The starting design was a 63-residue helical minibinder, modelled against a winged helix-turn-helix domain-containing protein from an unclassified Streptomyces. All structures and binding outcomes described here were computed, and none was measured.

Target sequence, possibly one domain of the protein: MSTTPDKDKVRIVRWPLETAKREKCRELGALRILLVENGATPPLTADLREDWVRAPVSREDLEARVMALRAKAGTYRVPTLGVDGELQFDGGSVVLSPTEVAIVAELVRNYGSLVARESLAHLTDASRASRNALDLHMMRIRRRIAPLGLGISTAWGRGYLLQELTQGMPGQAGRAQTANGALTAG

Starting design: QFSFNLKGMTREELKEFFERYAEEFPADEDDEKSFQFYMNNFDDDDLPIVMSLYFEEIAERAQ

Predicted structure:
Amino acid sequence: MSTTPDKDKVRIVRWPLETAKREKCRELGALRILLVENGATPPLTADLREDWVRAPVSREDLEARVMALRAKAGTYRVPTLGVDGELQFDGGSVVLSPTEVAIVAELVRNYGSLVARESLAHLTDASRASRNALDLHMMRIRRRIAPLGLGISTAWGRGYLLQELTQGMPGQAGRAQTANGALTAG
Amino acid sequence: QFSFNLKGMTREELKEFFERYAEEFPADEDDEKSFQFYMNNFDDDDLPIVMSLYFEEIAERAQ
Repeated sequence: MSTTPDKDKVRIVRWPLETAKREKCRELGALRILLVENGATPPLTADLREDWVRAPVSREDLEARVMALRAKAGTYRVPTLGVDGELQFDGGSVVLSPTEVAIVAELVRNYGSLVARESLAHLTDASRASRNALDLHMMRIRRRIAPLGLGISTAWGRGYLLQELTQGMPGQAGRAQTANGALTAG
Repeated sequence: QFSFNLKGMTREELKEFFERYAEEFPADEDDEKSFQFYMNNFDDDDLPIVMSLYFEEIAERAQ
């Protein structure tokens, strides 16, 4: 289940093979990345909702382009964590306790992506951390940030992911209050 | 270099495919991060091609 509204999802357009798809995406205002194949000349793009990568592309490079494209288009909202422990998102803010700031900073740095338990335990003094201690911190953080529309989910028990809350999505990932449209695939 | 044809798969089928794939090739932290990122950021119609790129990269690392 996706937390990104359909209109803000990114399309892949094979370039230059799928010229018609590019034009339809442009008409609809859809975000798109042109996948440049077979040594073709990259397209000229002046449109803030369009970018390109050359195939073959690494996962790291593709992900960086998606994040940059969304930031340029103004449609990707990212929480920010201030020097005073203030977490801001979508026009609201909450102040985090000093104990949880390091954890949340790592989650914010990787917003929308899974962060391994070991990395987070490392930030909290892994020599004495227990599974229960980290989980208790996460429970408190979840409650604190929910008013901002943010949530923390777990994937396969391997770690934690900070993302925008959704409704009616699957159980995914479905957790806490499964809201609409709905939080899930996650 | 491997090639995966996932065309036509739904979001649920891709999730099941990833889970089965992880049983044969244990997914690491980076694999899981990318899977969640793609599921959250790409249109359903484009997930198969994006997921194919993802699985091809993992398979190449196994060589």

The binder sat on the target mainly through its second and third helices and the loop between them. Binder F37, Y38 and F42 covered a largely nonpolar patch including target V10, I12, L62, V66 and M67, while binder N41 and D43 made backbone hydrogen bonds with target V10. Binder D31 and D46 formed salt bridges with target R59 and K21, respectively. Like charges also came close, with binder R11 near target K9 and binder R61 near target R59.

## Variant 1

The first changes were A27->W/E32->L/D46->W. Binder A27 and E32 had no steady contact with the target. Binder D46, in the third helix, lay against target R11 and I12, hydrogen-bonded to the I12 backbone and paired with K21.

The variant was predicted to bind far worse than the starting design, which remained the running best. It could not be placed on the target with confidence. Exchanging a small carboxylate for a bulky indole beside basic residues is a plausible cause, although the other changes may have contributed.

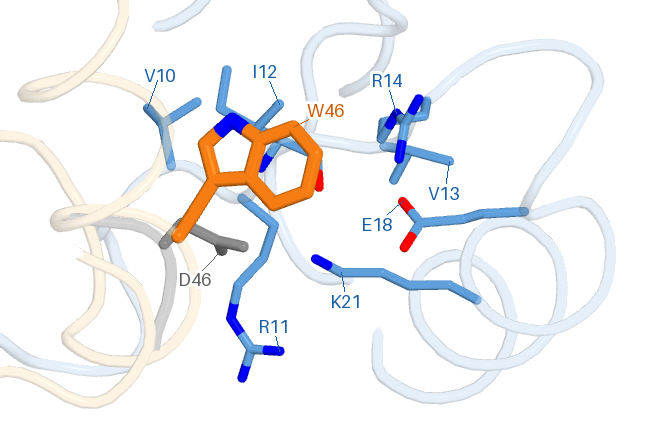
D46->W laid onto the earlier pose near target R11, I12 and K21, with the old side chain gray, the new one orange and target residues blue. Here and below, any dashes link polar atoms that lie close in one sampled model; the text follows the consensus of the predictions, so the two can differ.

## Variant 2

E57->I replaced a glutamate in the binder's third helix that rested against target R59 and hydrogen-bonded to its backbone.

This change was expected to reduce affinity sharply and was not kept. No reliable pose emerged. Isoleucine has neither a hydrogen-bonding side chain nor a negative charge, so the result suggested that this site depends on polar complementarity with target R59.

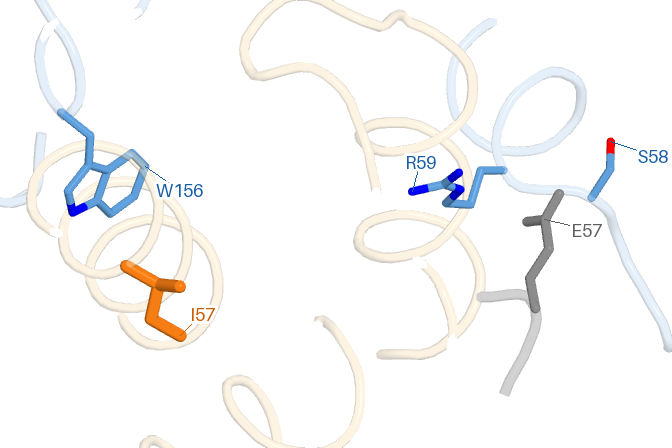
E57->I laid onto the earlier pose, with target S58, R59 and W156.

## Variant 3

E29->D/S34->A/F35->Y altered the binder's second helix. Of the original residues, only S34 had a steady contact, a hydrogen bond to target E63.

In silico, the variant underperformed the running best by a wide margin and was set aside. Its binding position was uncertain. Loss of the serine hydroxyl may have been responsible, but effects of the other changes on the binder's fold could not be excluded.

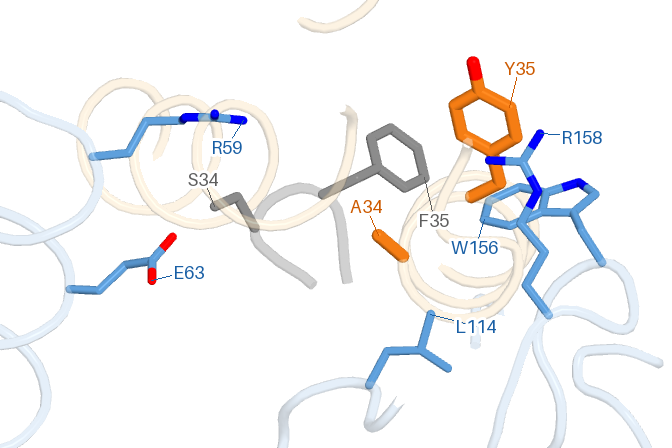
S34->A and F35->Y laid onto the earlier pose, with target residues including R59 and E63.

## Variant 4

The next variant carried F25->Y/N41->Q/R61->E. Binder F25, in a loop, made no lasting contact. Binder N41, at the end of the second helix, touched target V66 and shared a backbone hydrogen bond with V10. Binder R61, in the third helix, lay near target R59.

The combination was predicted to bind better and became the running best. Binder Q41 kept the asparagine's contacts and added a hydrogen bond to target R70. Binder E61 formed a salt bridge with target R59, against which binder I58 now also settled, while binder Y25 remained unengaged. A longer amide and the conversion of repulsion into attraction probably helped, though their shares were not separated.

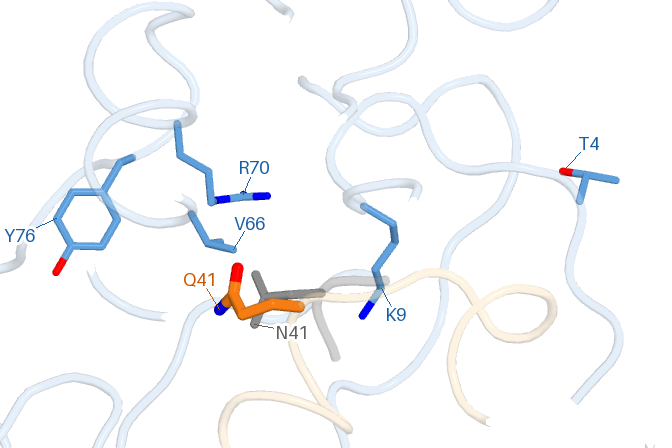
N41->Q, with target residues including V66 and R70.

## Variant 5

S3->R/I49->L changed a serine near the binder's N terminus, which had no steady contact, and a third-helix isoleucine that lay against target I12 and R14.

The pair outperformed the running best in silico and was carried forward. Binder R3 did not engage the target, and binder L49 touched target R14 but no longer I12. The contacts did not explain the gain, although leucine generally suits a helix better than isoleucine does.

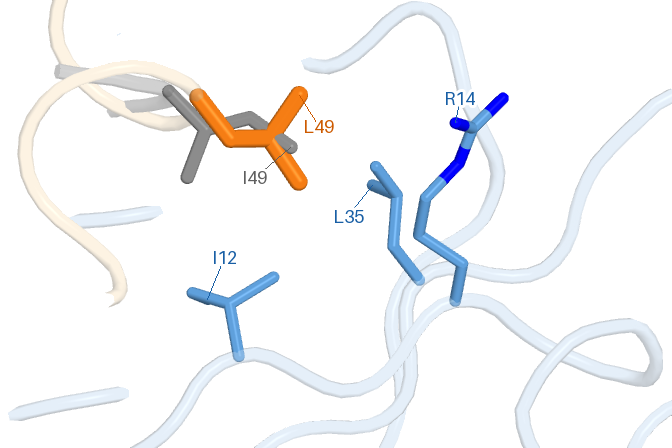
I49->L, with target I12, R14 and L35.

## Variant 6

L53->M affected a leucine in the binder's third helix that only grazed target L35, V57 and L62.

Methionine was expected to enhance affinity, and this variant became the running best. Binder M53 packed against target L35. Its longer, flexible side chain probably reached a nonpolar surface that the branched leucine had filled poorly.

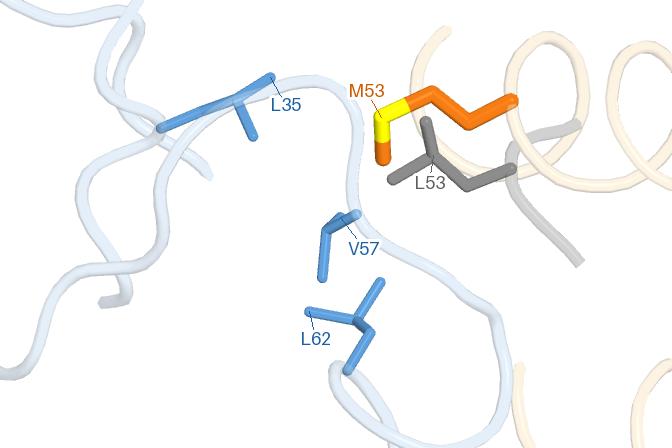
L53->M, with target L35, V57 and L62.

## Variant 7

D43->S/E57->N removed two negative charges from the binder. D43, in the connecting loop, had a backbone hydrogen bond with target V10 and lay against target R11 in a salt bridge. Binder E57 touched target S58 and R59, and by now engaged R59 through both a backbone hydrogen bond and a salt bridge.

Predicted binding was far worse, so neither change was retained. The pose shifted: binder S43 had no steady contact, and binder N57 hydrogen-bonded to the backbone of target I12 instead. A salt bridge between binder D46 and target R11 was also lost. The two carboxylates may together have held the binder in register.

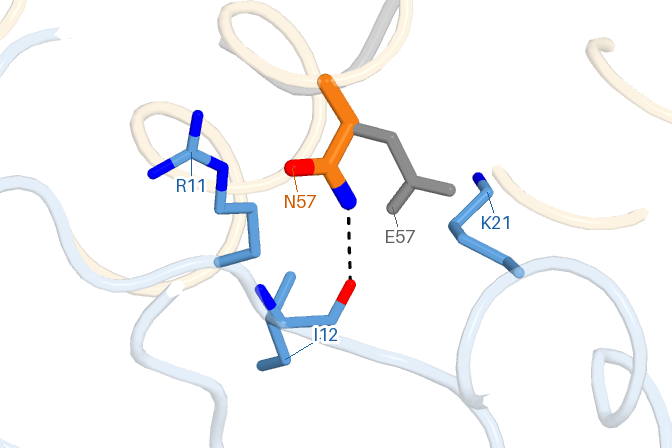
E57->N, with the earlier binder laid onto the new pose beside target R11, I12 and K21.

## Variant 8

The changes here were D31->R/F42->L/D43->E. Binder D31, in the second helix, paired with target R59. In the loop, binder F42 nestled among target V10, I12, L62 and V66, and binder D43 engaged target V10 and R11.

This variant underperformed in silico, and the running best stood. Binder R31 put a positive charge beside target R59, and binder L42 reached only target V10 and I12. Binder E43 touched target D6, K9 and R11 but lost the backbone bond and the salt bridge. New contacts from binder Y38 to the target R59 backbone and from binder Q41 to target R70 apparently did not compensate. Any of the three changes could have contributed.

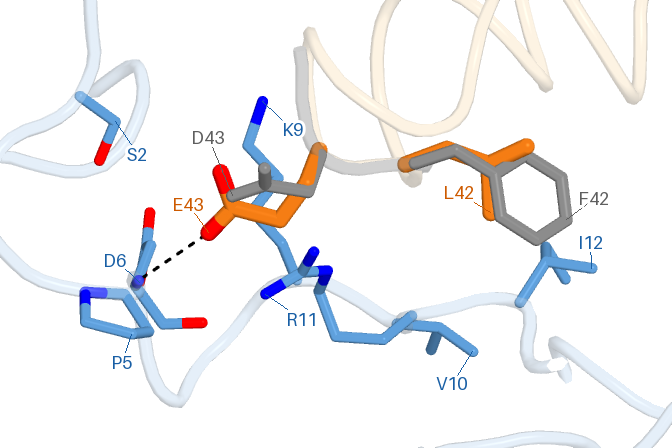
F42->L and D43->E, with the earlier binder laid onto the new pose near target D6, K9, V10, R11 and I12.

## Variant 9

Y38->A removed a ring in the binder's second helix that rested on target L62 and E63.

The variant was predicted to bind about as well as the running best and did not replace it. Binder A38 made no steady contact, but binder Y54 now touched target E63 and hydrogen-bonded to it, which may have offset the loss.

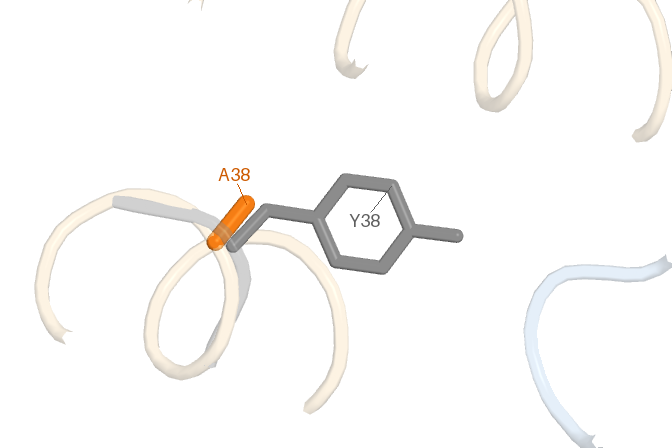
Y38->A, with the earlier binder laid onto the new pose and no target residue close enough to draw.

## Variant 10

E57->W/I58->Y put aromatic residues into the binder's third helix. Binder E57 had contacted target S58 and made polar bonds to R59, and binder I58 had leaned on the same arginine.

A large reduction in affinity was expected, and the changes were dropped. No dependable pose was obtained. Loss of the glutamate, as in variants 2 and 7, was a likely factor, and the bulky rings may also have crowded the site.

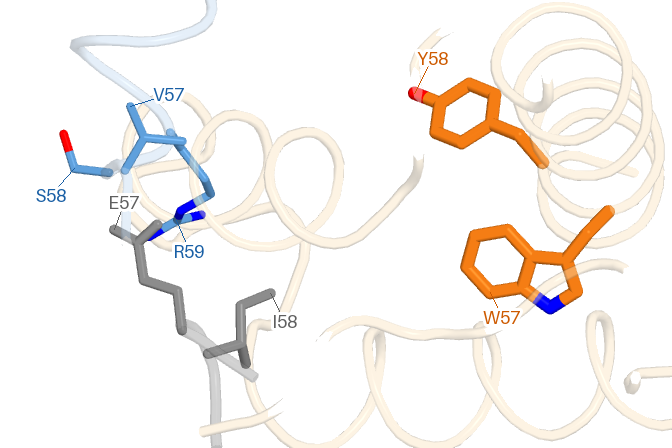
E57->W and I58->Y laid onto the earlier pose, with target V57, S58 and R59.

## Variant 11

D31->E/S34->A/N40->G changed polar residues along the binder's second helix. Binder D31 paired with target R59, binder S34 hydrogen-bonded to target E63, and binder N40 hydrogen-bonded to target T3 and T4.

The variant fell far below the running best in silico and was discarded. Its placement was again uncertain. Alanine and glycine cannot make side-chain hydrogen bonds, and glycine may have loosened the helix. S34->A had also appeared in variant 3, but was never tested alone.

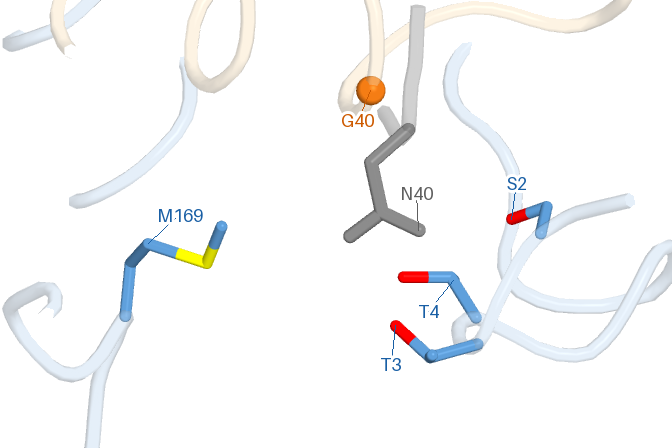
N40->G laid onto the earlier pose, with target residues including T3 and T4.

## Variant 12

K33->R/M51->L/E56->D made conservative changes in the binder's second and third helices. None of the original residues touched the target consistently.

The variant was predicted to bind better and took over as the running best. Binder R33 formed a salt bridge with target E63, while binder L51 and D56 made no steady contact. Binder S34 switched its hydrogen bond from target E63 to R59, and binder M53 gained contact with target V57. The arginine's longer reach offered the simplest explanation, though it was not isolated.

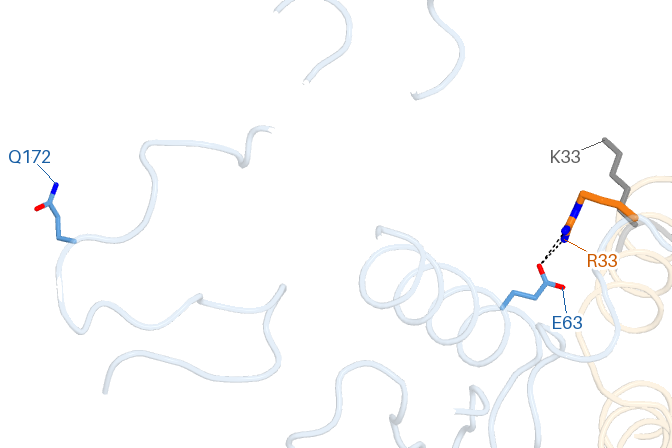
K33->R, with target E63 and Q172.

## Variant 13

D31->N/D46->S/E57->Q neutralized three acidic binder residues. Binder D31 and E57 had formed salt bridges with target R59, and binder D46 with target K21.

These changes were expected to reduce affinity and were not adopted. Binder N31 hydrogen-bonded to target R59, binder S46 kept its contacts with target R11 and I12, and binder Q57 bonded to the backbone of target V57 and R59. Binder S34 returned to target E63. The salt bridges at all three positions were gone, suggesting that neutral hydrogen bonds did not fully replace charge pairing.

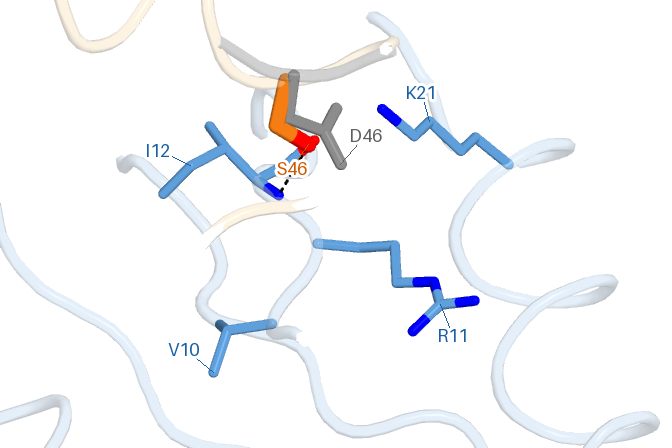
D46->S, with the earlier binder laid onto the new pose beside target V10, R11, I12 and K21.

## Variant 14

R11->A removed an arginine from the binder's first helix. Its only noted interaction was its proximity to the like charge of target K9.

The variant was predicted to bind far worse, leaving the running best unchanged. Binder A11 had no steady contact, and binder S34 lost its hydrogen bond to target R59. These differences did not account for so large a drop; the arginine may have supported the binder's own fold.

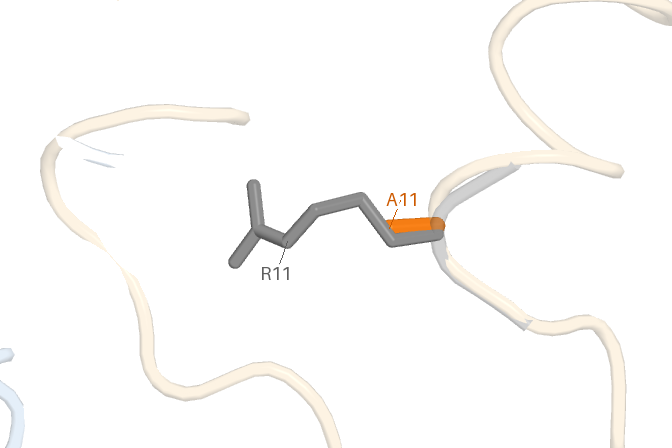
Binder R11->A, with the earlier binder laid onto the new pose and no target residue close enough to draw.

## Variant 15

In M39->I/F42->D/Y54->M, the first change affected a second-helix methionine that just brushed target K9. Binder F42 covered target V10, I12, L62 and V66, and binder Y54, in the third helix, lay against target R59.

The variant underperformed heavily in silico and was not kept. It yielded no trustworthy pose. Burying aspartate in the nonpolar site of binder F42 was probably costly, although the accompanying changes prevented firm attribution.

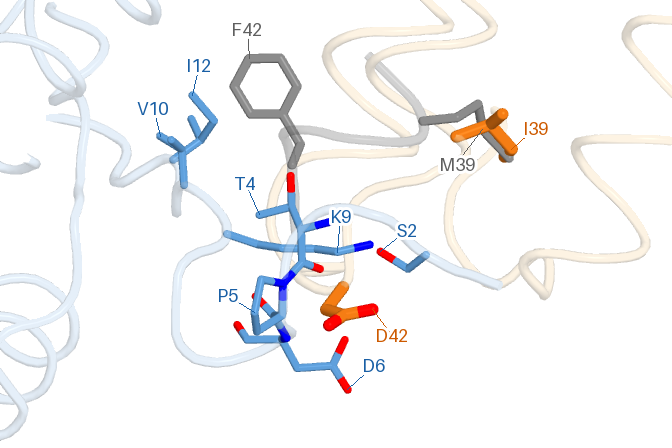
M39->I and F42->D laid onto the earlier pose, with target residues including K9, V10 and I12.

## Final design and target preferences

Variant 12 was the best design overall. It carried S3->R/F25->Y/K33->R/N41->Q/I49->L/M51->L/L53->M/E56->D/R61->E and was predicted to bind far better than the start, with a confidently modelled interface.

Final design: QFRFNLKGMTREELKEFFERYAEEYPADEDDERSFQFYMNQFDDDDLPLVLSMYFDEIAEEAQ

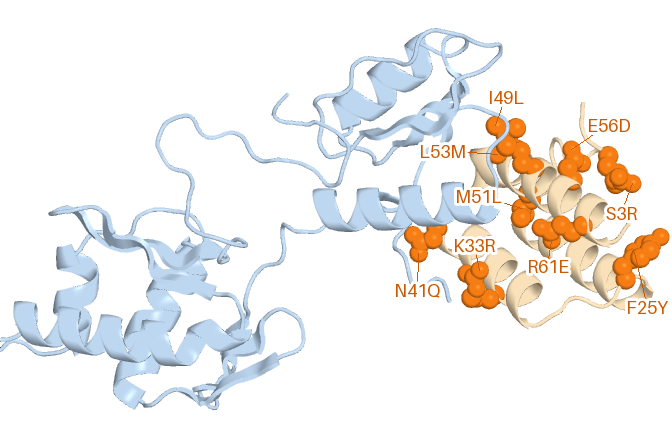
The final complex, with the target pale blue, the binder pale orange and the side chains that differ from the start as orange spheres.

The predictions favored a nonpolar center bordered by complementary charges. At the center, they favored phenylalanine at binder position 42, over target V10, I12, L62 and V66, and methionine at binder position 53, against target L35 and V57. Binder F37 and V50 added packing but were never varied, whereas the ring of binder Y38 appeared dispensable.

At the border, the favored designs had acidic residues at binder positions 31, 57 and 61 around target R59, and aspartates at 43 and 46 facing target R11 and K21. They also had arginine at binder position 33 for target E63, glutamine at 41 for target R70, and hydrogen-bonding side chains at 34 and 40. Most of these preferences were inferred from combined changes, and only E57, M53, Y38 and R11 of the binder were probed singly.

The predictions argued against positive charge near target R59, smaller or charged residues at binder position 42, and neutral or bulky replacements for the interface carboxylates, especially binder E57. They also favored keeping binder R11, despite its apparently unfavorable neighbor.